# Nanobody substitutions at the TerB interface

The target is tellurium resistance protein TerB from Pseudomonas.

Target sequence: MVSETSELLVTLDKLILSLKCTGKTGPAEFFAKKSIELQAGGTADAALQGLSTCIAIAQYGDFTFSEERLLEAVVEAAIRGRN

Starting nanobody, numbered sequentially along the chain: EVQLVESGGGLVQAGGSLRLFCAASGFTLSIYDMAWLRQAPGKRREWVALIYTSGNTDYADSVKDRFTISRDNAKNTVSLQMNSLKPEDTAIYFCARNYRRTRLLWGQGTQVTVSS

In silico complex, binder last:
């Protein structure tokens, strides 16, 4: 069975890799932890909640245009996954 | 052929210590975030410890200050030092690689049983 969160996990992977590549270690580690939590069954709901409310993280990072677009997609997918 | 093989599990008395090892083959471990997860009988799988490519680490609240994750890039291994073990730490422990796919890659697991 393909995970219902597959789209979210793919988008997270793209965002994490870009953040690591552009030197944004703190944000990259935040999202990497959320990816693990989503895949560890007991923490998936909390991870979705954290992702649905995390848009402010971009305010403190120097996110590239593509990173901001990926973050928006992550937040939107997380909001949908909560419902 | 990409594999993760966990080892070091066993039976230990409460309060004791155990060190788990995870050997990676088919890929370079140092370029991935790595994790230990565990699954106790009748419970959902939970994450335990993370080591990031930066070398930073993170731990579940239930194991903080008792467990230490570390990486040996020369041996292509990750280990989990488990101290002050409790019966609730009894589980199958899995080493996992994050990224590259929507699913974690993990091994067969190693059983840890903590008796009181």
């Amino acid at each position: 069975m393909v995970s219902e969160t597959s789209e979210l996990l793919v988008t997270l992977d793209k965002l994490i890799l870009s953040l690591k590549c552009t030197g944004k270690t703190g944000p990259a580690e935040f999202f990497a932890k959320k990816s693990i939590e989503l895949q560890a069954g007991g923490t998936a709901d909390a991870a979705l909640q954290g992702l649905s409310t995390c848009i402010a993280i971009a305010q403190y990072g120097d996110f590239t245009f593509s990173e901001e677009r990926l973050l928006e997609a992550v937040v939107e997918a997380a909001i949908r996954g909560r419902n | 052929e990409v594999q993760l093989v966990e080892s070091g599990g066993g039976l230990v008395q409460a309060g004791g210590s155990l060190r788990l090892f995870c050997a990676a083959s088919g890929f370079t471990l140092s370029i991935y975030d790595m994790a230990w997860l565990r699954q106790a009988p009748g419970k959902r799988r939970e994450w335990v410890a993370l080591i990031y490519t930066s070398g930073n680490t993170d731990y579940a609240d239930s194991v903080k200050d008792r467990f230490t994750i570390s990486r040996d890039n020369a041996k292509n291994t990750v280990s989990l030092q488990m101290n002050s073990l409790k019966p609730e730490d009894t589980a199958i422990y899995f080493c996992a690689r994050n990224y590259r796919r929507t699913r974690l890659l993990w091994g067969q697991g190693t059983q840890v049983t903590v008796s009181s």

All structures and binding effects here are inferred by computation rather than measured.

## CDR3 near target Asp13

Problem: Binder Arg101 makes no lasting contact with TerB. Does predicted binding survive Arg101→Gly intact?

Solution: Yes, and it improves, so this mutant becomes the baseline. Gly101 only grazes target Leu9, Val10 and Asp13. Shedding a bulky, unengaged side chain may let the loop settle closer to the helix.

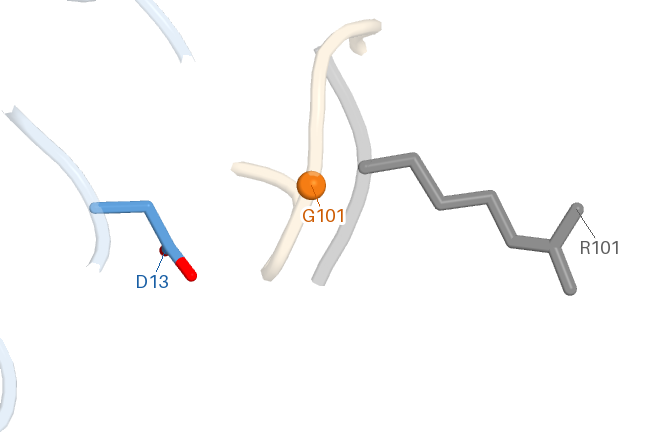
Arg101→Gly beside target Asp13, with the old side chain gray, the new residue orange and target residues blue. The close-ups each come from a single predicted structure, whose polar contacts are dashed; a bond that most other predictions lack is treated as absent in the text.

## CDR2 and the surface around target Ile36

Problem: Binder Asp58, in CDR2, lies against target Lys33 and forms a salt bridge with it. For Asp58→Gln, give the direction of any predicted change in binding.

Solution: Downward, and Asp58 stays. Gln58 still touches Lys33, but a neutral amide cannot form the salt bridge, which probably explains the decline.

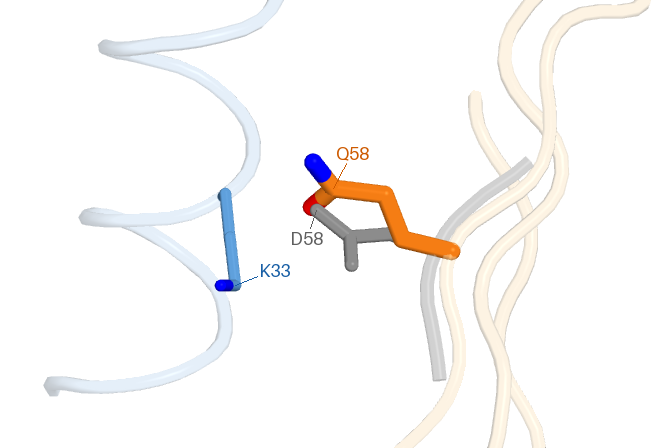
Asp58→Gln beside target Lys33.

Problem: Binder Tyr52, in CDR2, rests on target Glu29 and Ala32. Rate the predicted effect of Tyr52→Lys: helps, hurts or neutral?

Solution: It hurts badly and is dropped. The mutant cannot be placed reliably on TerB. Lysine might seem a natural partner for Glu29, but charge apparently cannot replace the ring's broad packing surface.

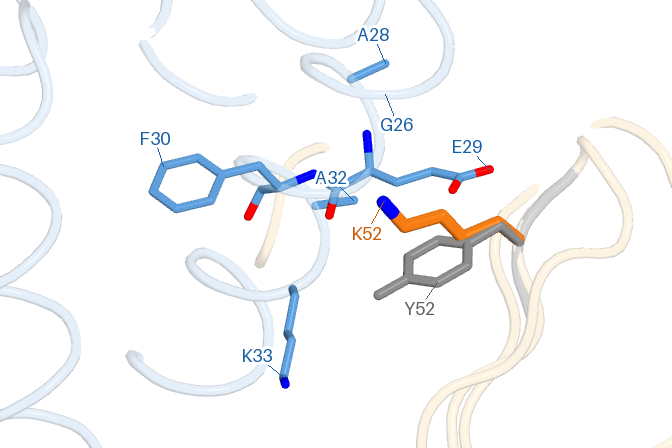
Tyr52→Lys laid onto the baseline's pose, near target Glu29, Ala32 and Lys33.

Problem: Binder Asn98, in CDR3, hydrogen-bonds to target Ser35 and contacts target Ile36. If we swap in Asn98→Ser, is the binder expected to hold on any differently?

Solution: Not really, so Asn98 stays. The shorter serine only brushes Ile36, while binder Ala35 gains packing on that residue and binder Arg103 gains a hydrogen bond to target Ser6. These gains may offset the losses.

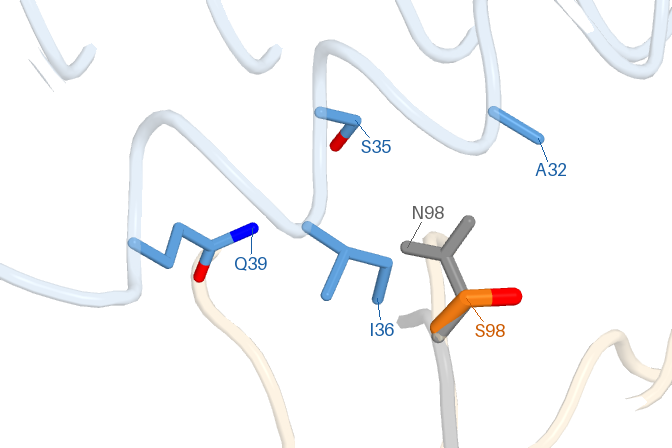
Asn98→Ser among target Ala32, Ser35, Ile36 and Gln39.

Problem: In CDR2, binder Asn56 touches and hydrogen-bonds to target Glu29, while binder Asp58 pairs with target Lys33. Where does Asn56→Arg/Asp58→Tyr stand against the baseline in predicted binding?

Solution: Far behind, and neither substitution is kept. No dependable bound arrangement emerges. Replacing two short, well-matched polar groups with bulky ones probably disrupts this patch, though their separate effects are unknown.

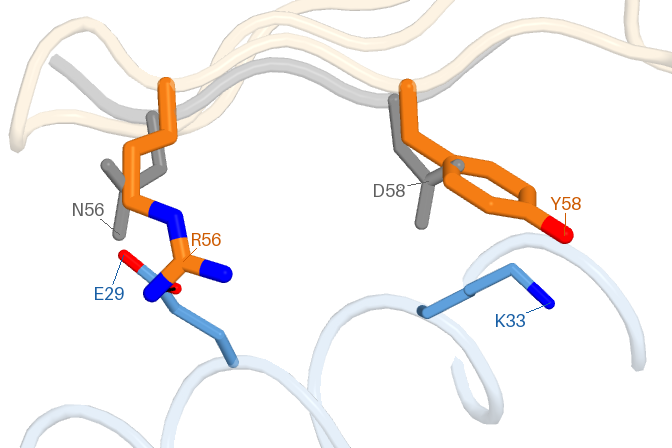
Asn56→Arg/Asp58→Tyr beside target Glu29 and Lys33.

Problem: Binder Tyr52 still covers target Glu29 and Ala32. Would Tyr52→Glu help or hurt the modelled interaction?

Solution: It would hurt greatly, so tyrosine remains. The binder's placement is again uncertain. Repulsion from Glu29 may contribute, but since both charges fare badly, loss of the aromatic ring is the likelier shared cause.

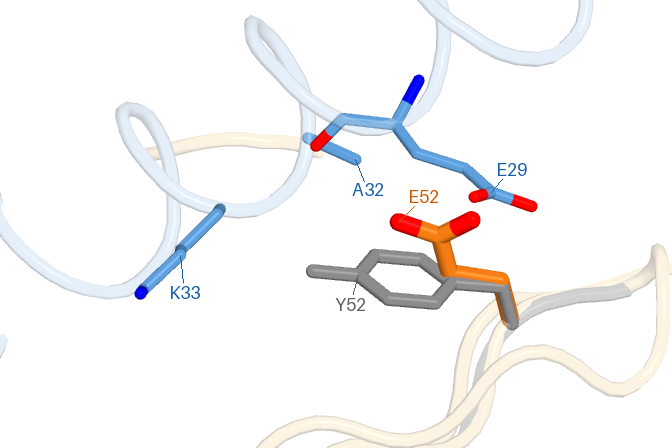
Tyr52→Glu laid onto the baseline's pose, near target Glu29, Ala32 and Lys33.

Problem: Binder Leu50, in CDR2, sits against target Lys33 and Ile36, and binder Tyr99, in CDR3, skims target Asp13. Does predicted binding survive Leu50→Tyr/Tyr99→His intact?

Solution: No, it weakens sharply, and the pair is discarded. The complex is too uncertain to assign contacts. Tyrosine may crowd a space that suits leucine, but the histidine could also be responsible.

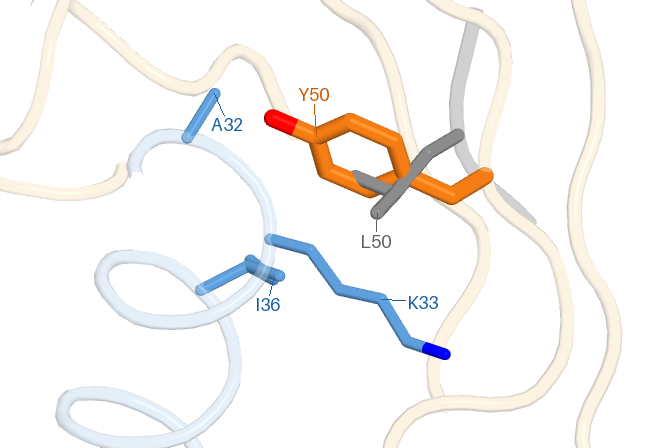
Leu50→Tyr near target Ala32, Lys33 and Ile36.

Problem: Binder Ser54, in CDR2, hydrogen-bonds to target Glu29. For Ser54→Asn, which way, if any, does computed binding move?

Solution: Steeply downward, so Ser54 stays. No convincing binding mode is found. The larger amide may fit this loop less easily than a hydroxyl, though there are no reliable contacts to confirm it.

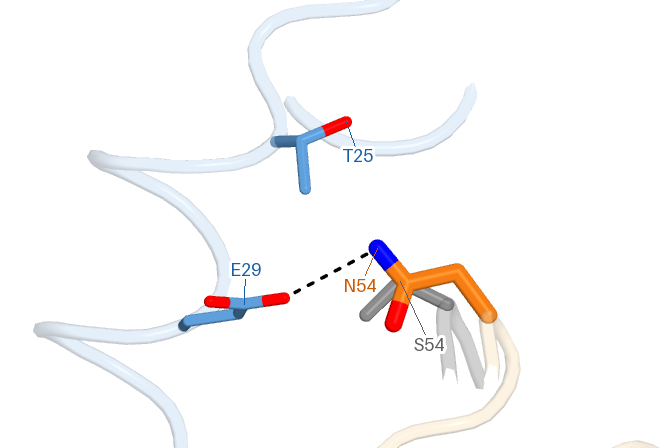
Ser54→Asn beside target Thr25 and Glu29.

Problem: Binder Ala35, in CDR1, just reaches target Ile36. Rate Ala35→Val for predicted binding: helpful, harmful or neutral?

Solution: Neutral, and alanine is retained. Valine packs more fully against Ile36, a sensible hydrophobic pairing, but the extra contact brings no clear benefit.

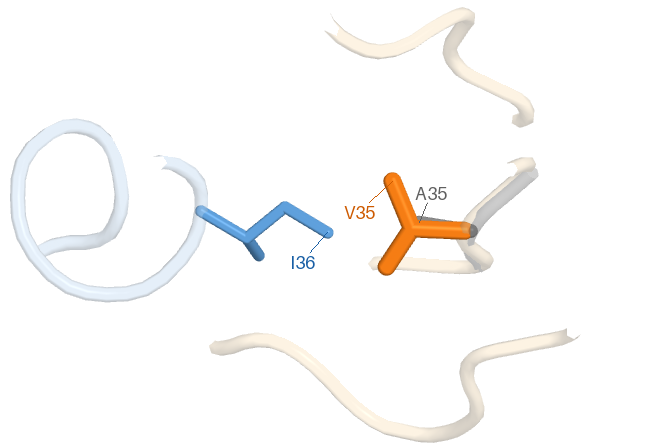
Ala35→Val beside target Ile36.

## The patches at target Glu29 and Gln39

Problem: Binder Tyr52 lies over target Glu29 and Ala32, and binder Thr102, in CDR3, contacts target Val10. With Tyr52→Phe/Thr102→Gly, does the modelled binder hold on any differently?

Solution: Yes, it is predicted to hold on better and becomes the baseline. Phe52 keeps the ring's contacts, and the Gly102 backbone hydrogen-bonds to target Gln39, although binder Asn98 loses target Ser35 and Ile36. Glycine's flexibility may permit the new bond, but this mutant alone cannot apportion credit.

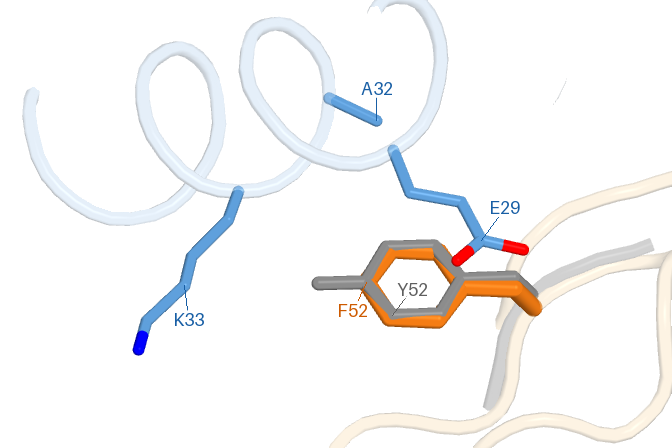
Tyr52→Phe near target Glu29, Ala32 and Lys33.

Problem: Binder Ser54 retains its hydrogen bond to target Glu29. Where does Ser54→Thr stand relative to the baseline in computed binding?

Solution: Level with it, so serine stays. Thr54 preserves the bond and adds contact with target Thr25. Either small hydroxyl side chain seems sufficient.

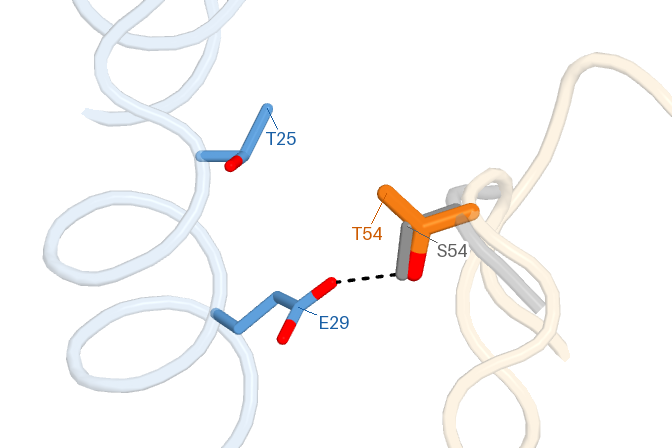
Ser54→Thr beside target Thr25 and Glu29.

Problem: Binder Ser54 bonds to target Glu29, while binder Leu104, in CDR3, meets target Gln39 through packing and a backbone hydrogen bond. Would Ser54→Asn/Leu104→Tyr help or hurt the predicted interaction?

Solution: It would hurt, and the baseline stands. Asn54 keeps the Glu29 bond, so asparagine can be accommodated in this setting. Tyr104 touches Gln39 but loses the backbone bond. Binder Arg45 shifts its backbone bond from target Gly41 to Gly42, and binder Arg44 and Ala35 pick up target Gly42 and Ile36, respectively. The larger ring may displace this edge, though Asn54 remains suspect too.

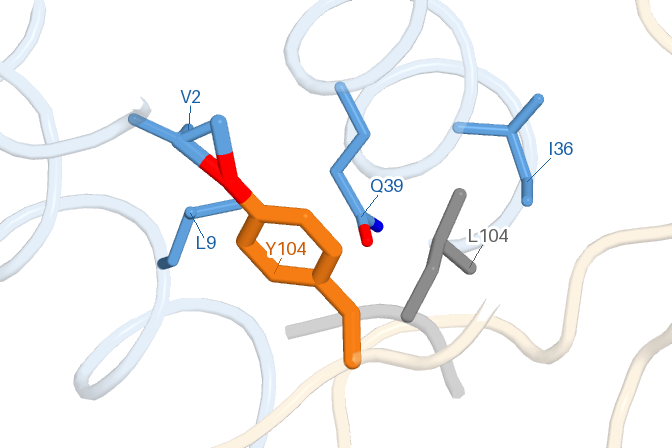
Leu104→Tyr among target Val2, Leu9, Ile36 and Gln39.

Problem: Binder Phe52 rests on target Glu29 and Ala32. Does computed binding survive the reversion Phe52→Tyr?

Solution: Yes, intact, and the baseline keeps phenylalanine. Tyrosine makes the same contacts, so its hydroxyl appears dispensable. This points to Thr102→Gly as the source of the earlier gain.

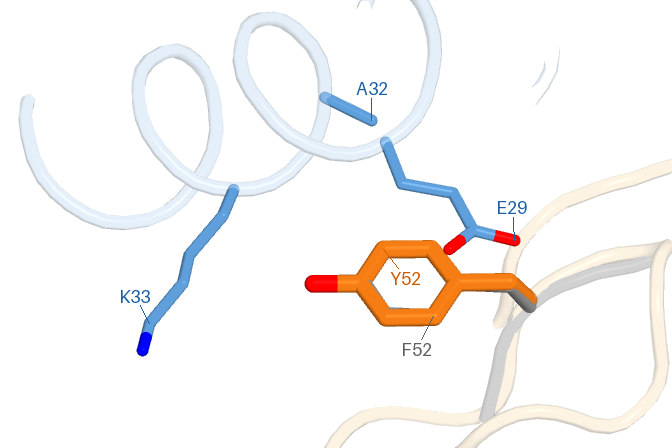
Phe52→Tyr near target Glu29, Ala32 and Lys33.

## CDR3 and neighbouring CDR1

Problem: Binder Asn98 now makes only glancing contact with target Asp13. For Asn98→Leu, indicate the direction of any predicted change in binding.

Solution: Upward, and Leu98 joins the baseline. It nestles against target Ala32 and Ile36. Binder Ala35 also gains packing on Ile36, and binder Tyr99 on target Leu17 and Lys20. Leucine likely suits this nonpolar patch better than an amide and may steady the loop.

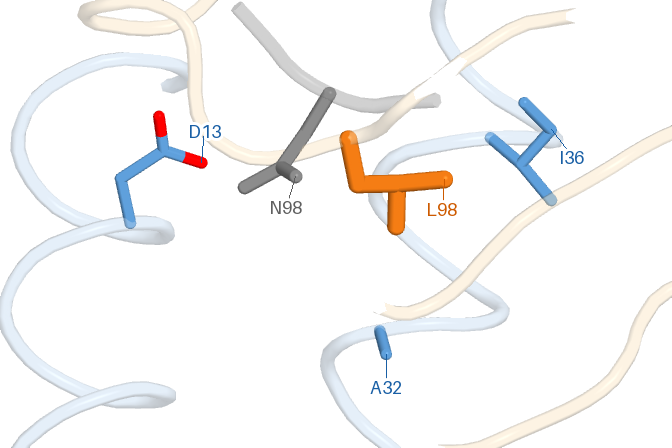
Asn98→Leu among target Asp13, Ala32 and Ile36.

Problem: Binder Leu29, in CDR1, has no persistent target contact, whereas binder Tyr99 now spans target Asp13, Ile16, Leu17 and Lys20. Rate the expected effect of Leu29→Phe/Tyr99→Leu: helps, hurts or neutral?

Solution: It hurts severely and is set aside. Phe29 does not engage TerB, and Leu99 merely grazes Asp13. The backbone bond to Asp13 passes from binder Gly102 to Gly101, and binder Ala35 loses target Ile36. Either lost packing or a disturbed CDR1 could be responsible.

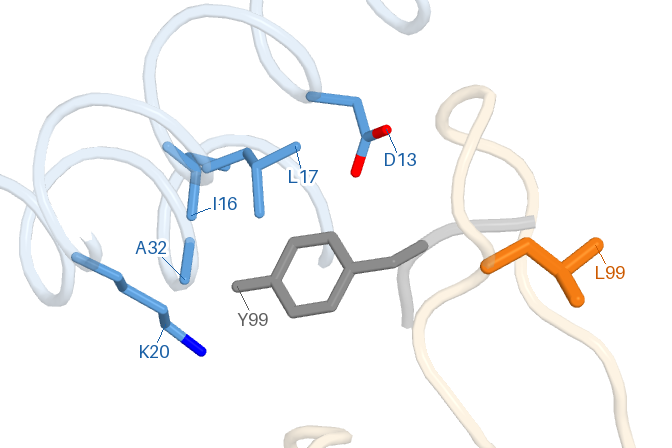
Tyr99→Leu near target Asp13, Ile16, Leu17 and Lys20.

Problem: Neither Leu29 nor Met34 in the binder's CDR1 steadily touches TerB. If we swap in Leu29→Phe/Met34→Ala, does the predicted hold change?

Solution: Yes, it loosens, and both original residues stay. The new ones make no steady target contact either. Elsewhere, binder Trp47, Asp58 and Leu104 lose packing on target Ala40, Lys33 and Ile36, respectively, while binder Leu37 gains it on Ala40. Altered packing inside the nanobody may reshape its binding face.

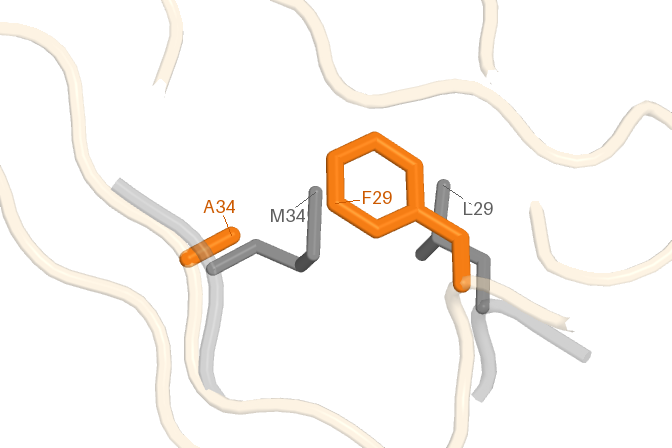
Leu29→Phe/Met34→Ala, with no target residue close enough to be drawn.

Problem: Binder Tyr99 lies across target Asp13, Ile16, Leu17 and Lys20. Where does Tyr99→Leu alone stand in predicted binding?

Solution: About level with the baseline, which keeps tyrosine. Leu99 only brushes Asp13, and binder Ala35, Phe52 and Thr53 lose their contacts with target Ile36, Ala32 and Lys20, respectively. In possible compensation, binder Leu98 reaches target Ser35, and the backbone of binder Gly101 hydrogen-bonds to target Val10 and Asp13. The comparison implicates Leu29→Phe in the large earlier loss, at least when paired with Leu99.

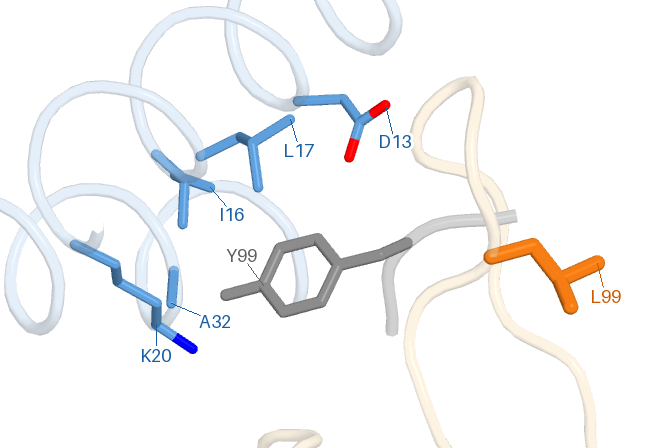
Tyr99→Leu alone, near target Asp13, Ile16, Leu17 and Lys20.

## The whole interface

The best design carries Tyr52→Phe/Asn98→Leu/Arg101→Gly/Thr102→Gly and is predicted to bind far better than the starting nanobody.

Final sequence: EVQLVESGGGLVQAGGSLRLFCAASGFTLSIYDMAWLRQAPGKRREWVALIFTSGNTDYADSVKDRFTISRDNAKNTVSLQMNSLKPEDTAIYFCARLYRGGRLLWGQGTQVTVSS

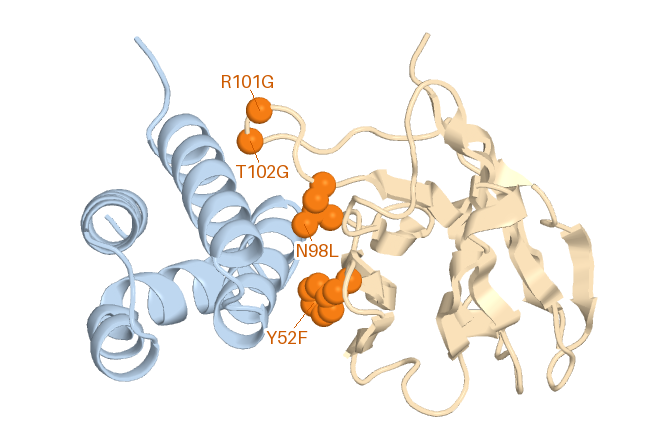
The final complex, with TerB pale blue, the binder pale orange and side chains that differ from the start as orange spheres.

The predictions favor a nonpolar centre over target Ala32 and Ile36, supplied by binder Leu50, Leu98, alanine or valine at 35, and phenylalanine or tyrosine at 52. Around it they favor short polar partners: binder Asp58 for target Lys33, and binder Asn56 with serine or threonine at 54 for target Glu29. In CDR3 they favor glycines at 101 and 102, with Leu104 keeping its backbone bond to target Gln39. Binder position 99 accepts tyrosine or leucine.

Other modelled contacts persist without being tested. Binder Asp33 and Thr53 engage target Lys20, framework Trp47 covers target Lys33, Ile36, Glu37 and Ala40, and framework Arg44 and Arg45 meet target Gly41.

In the binder, the predictions argue against a charge at 52, loss of the acid at 58 and asparagine at 54. Larger residues at 29, 50, 56 and 104, alanine at 34 and histidine at 99 also warrant caution, though each appears only in a double mutant.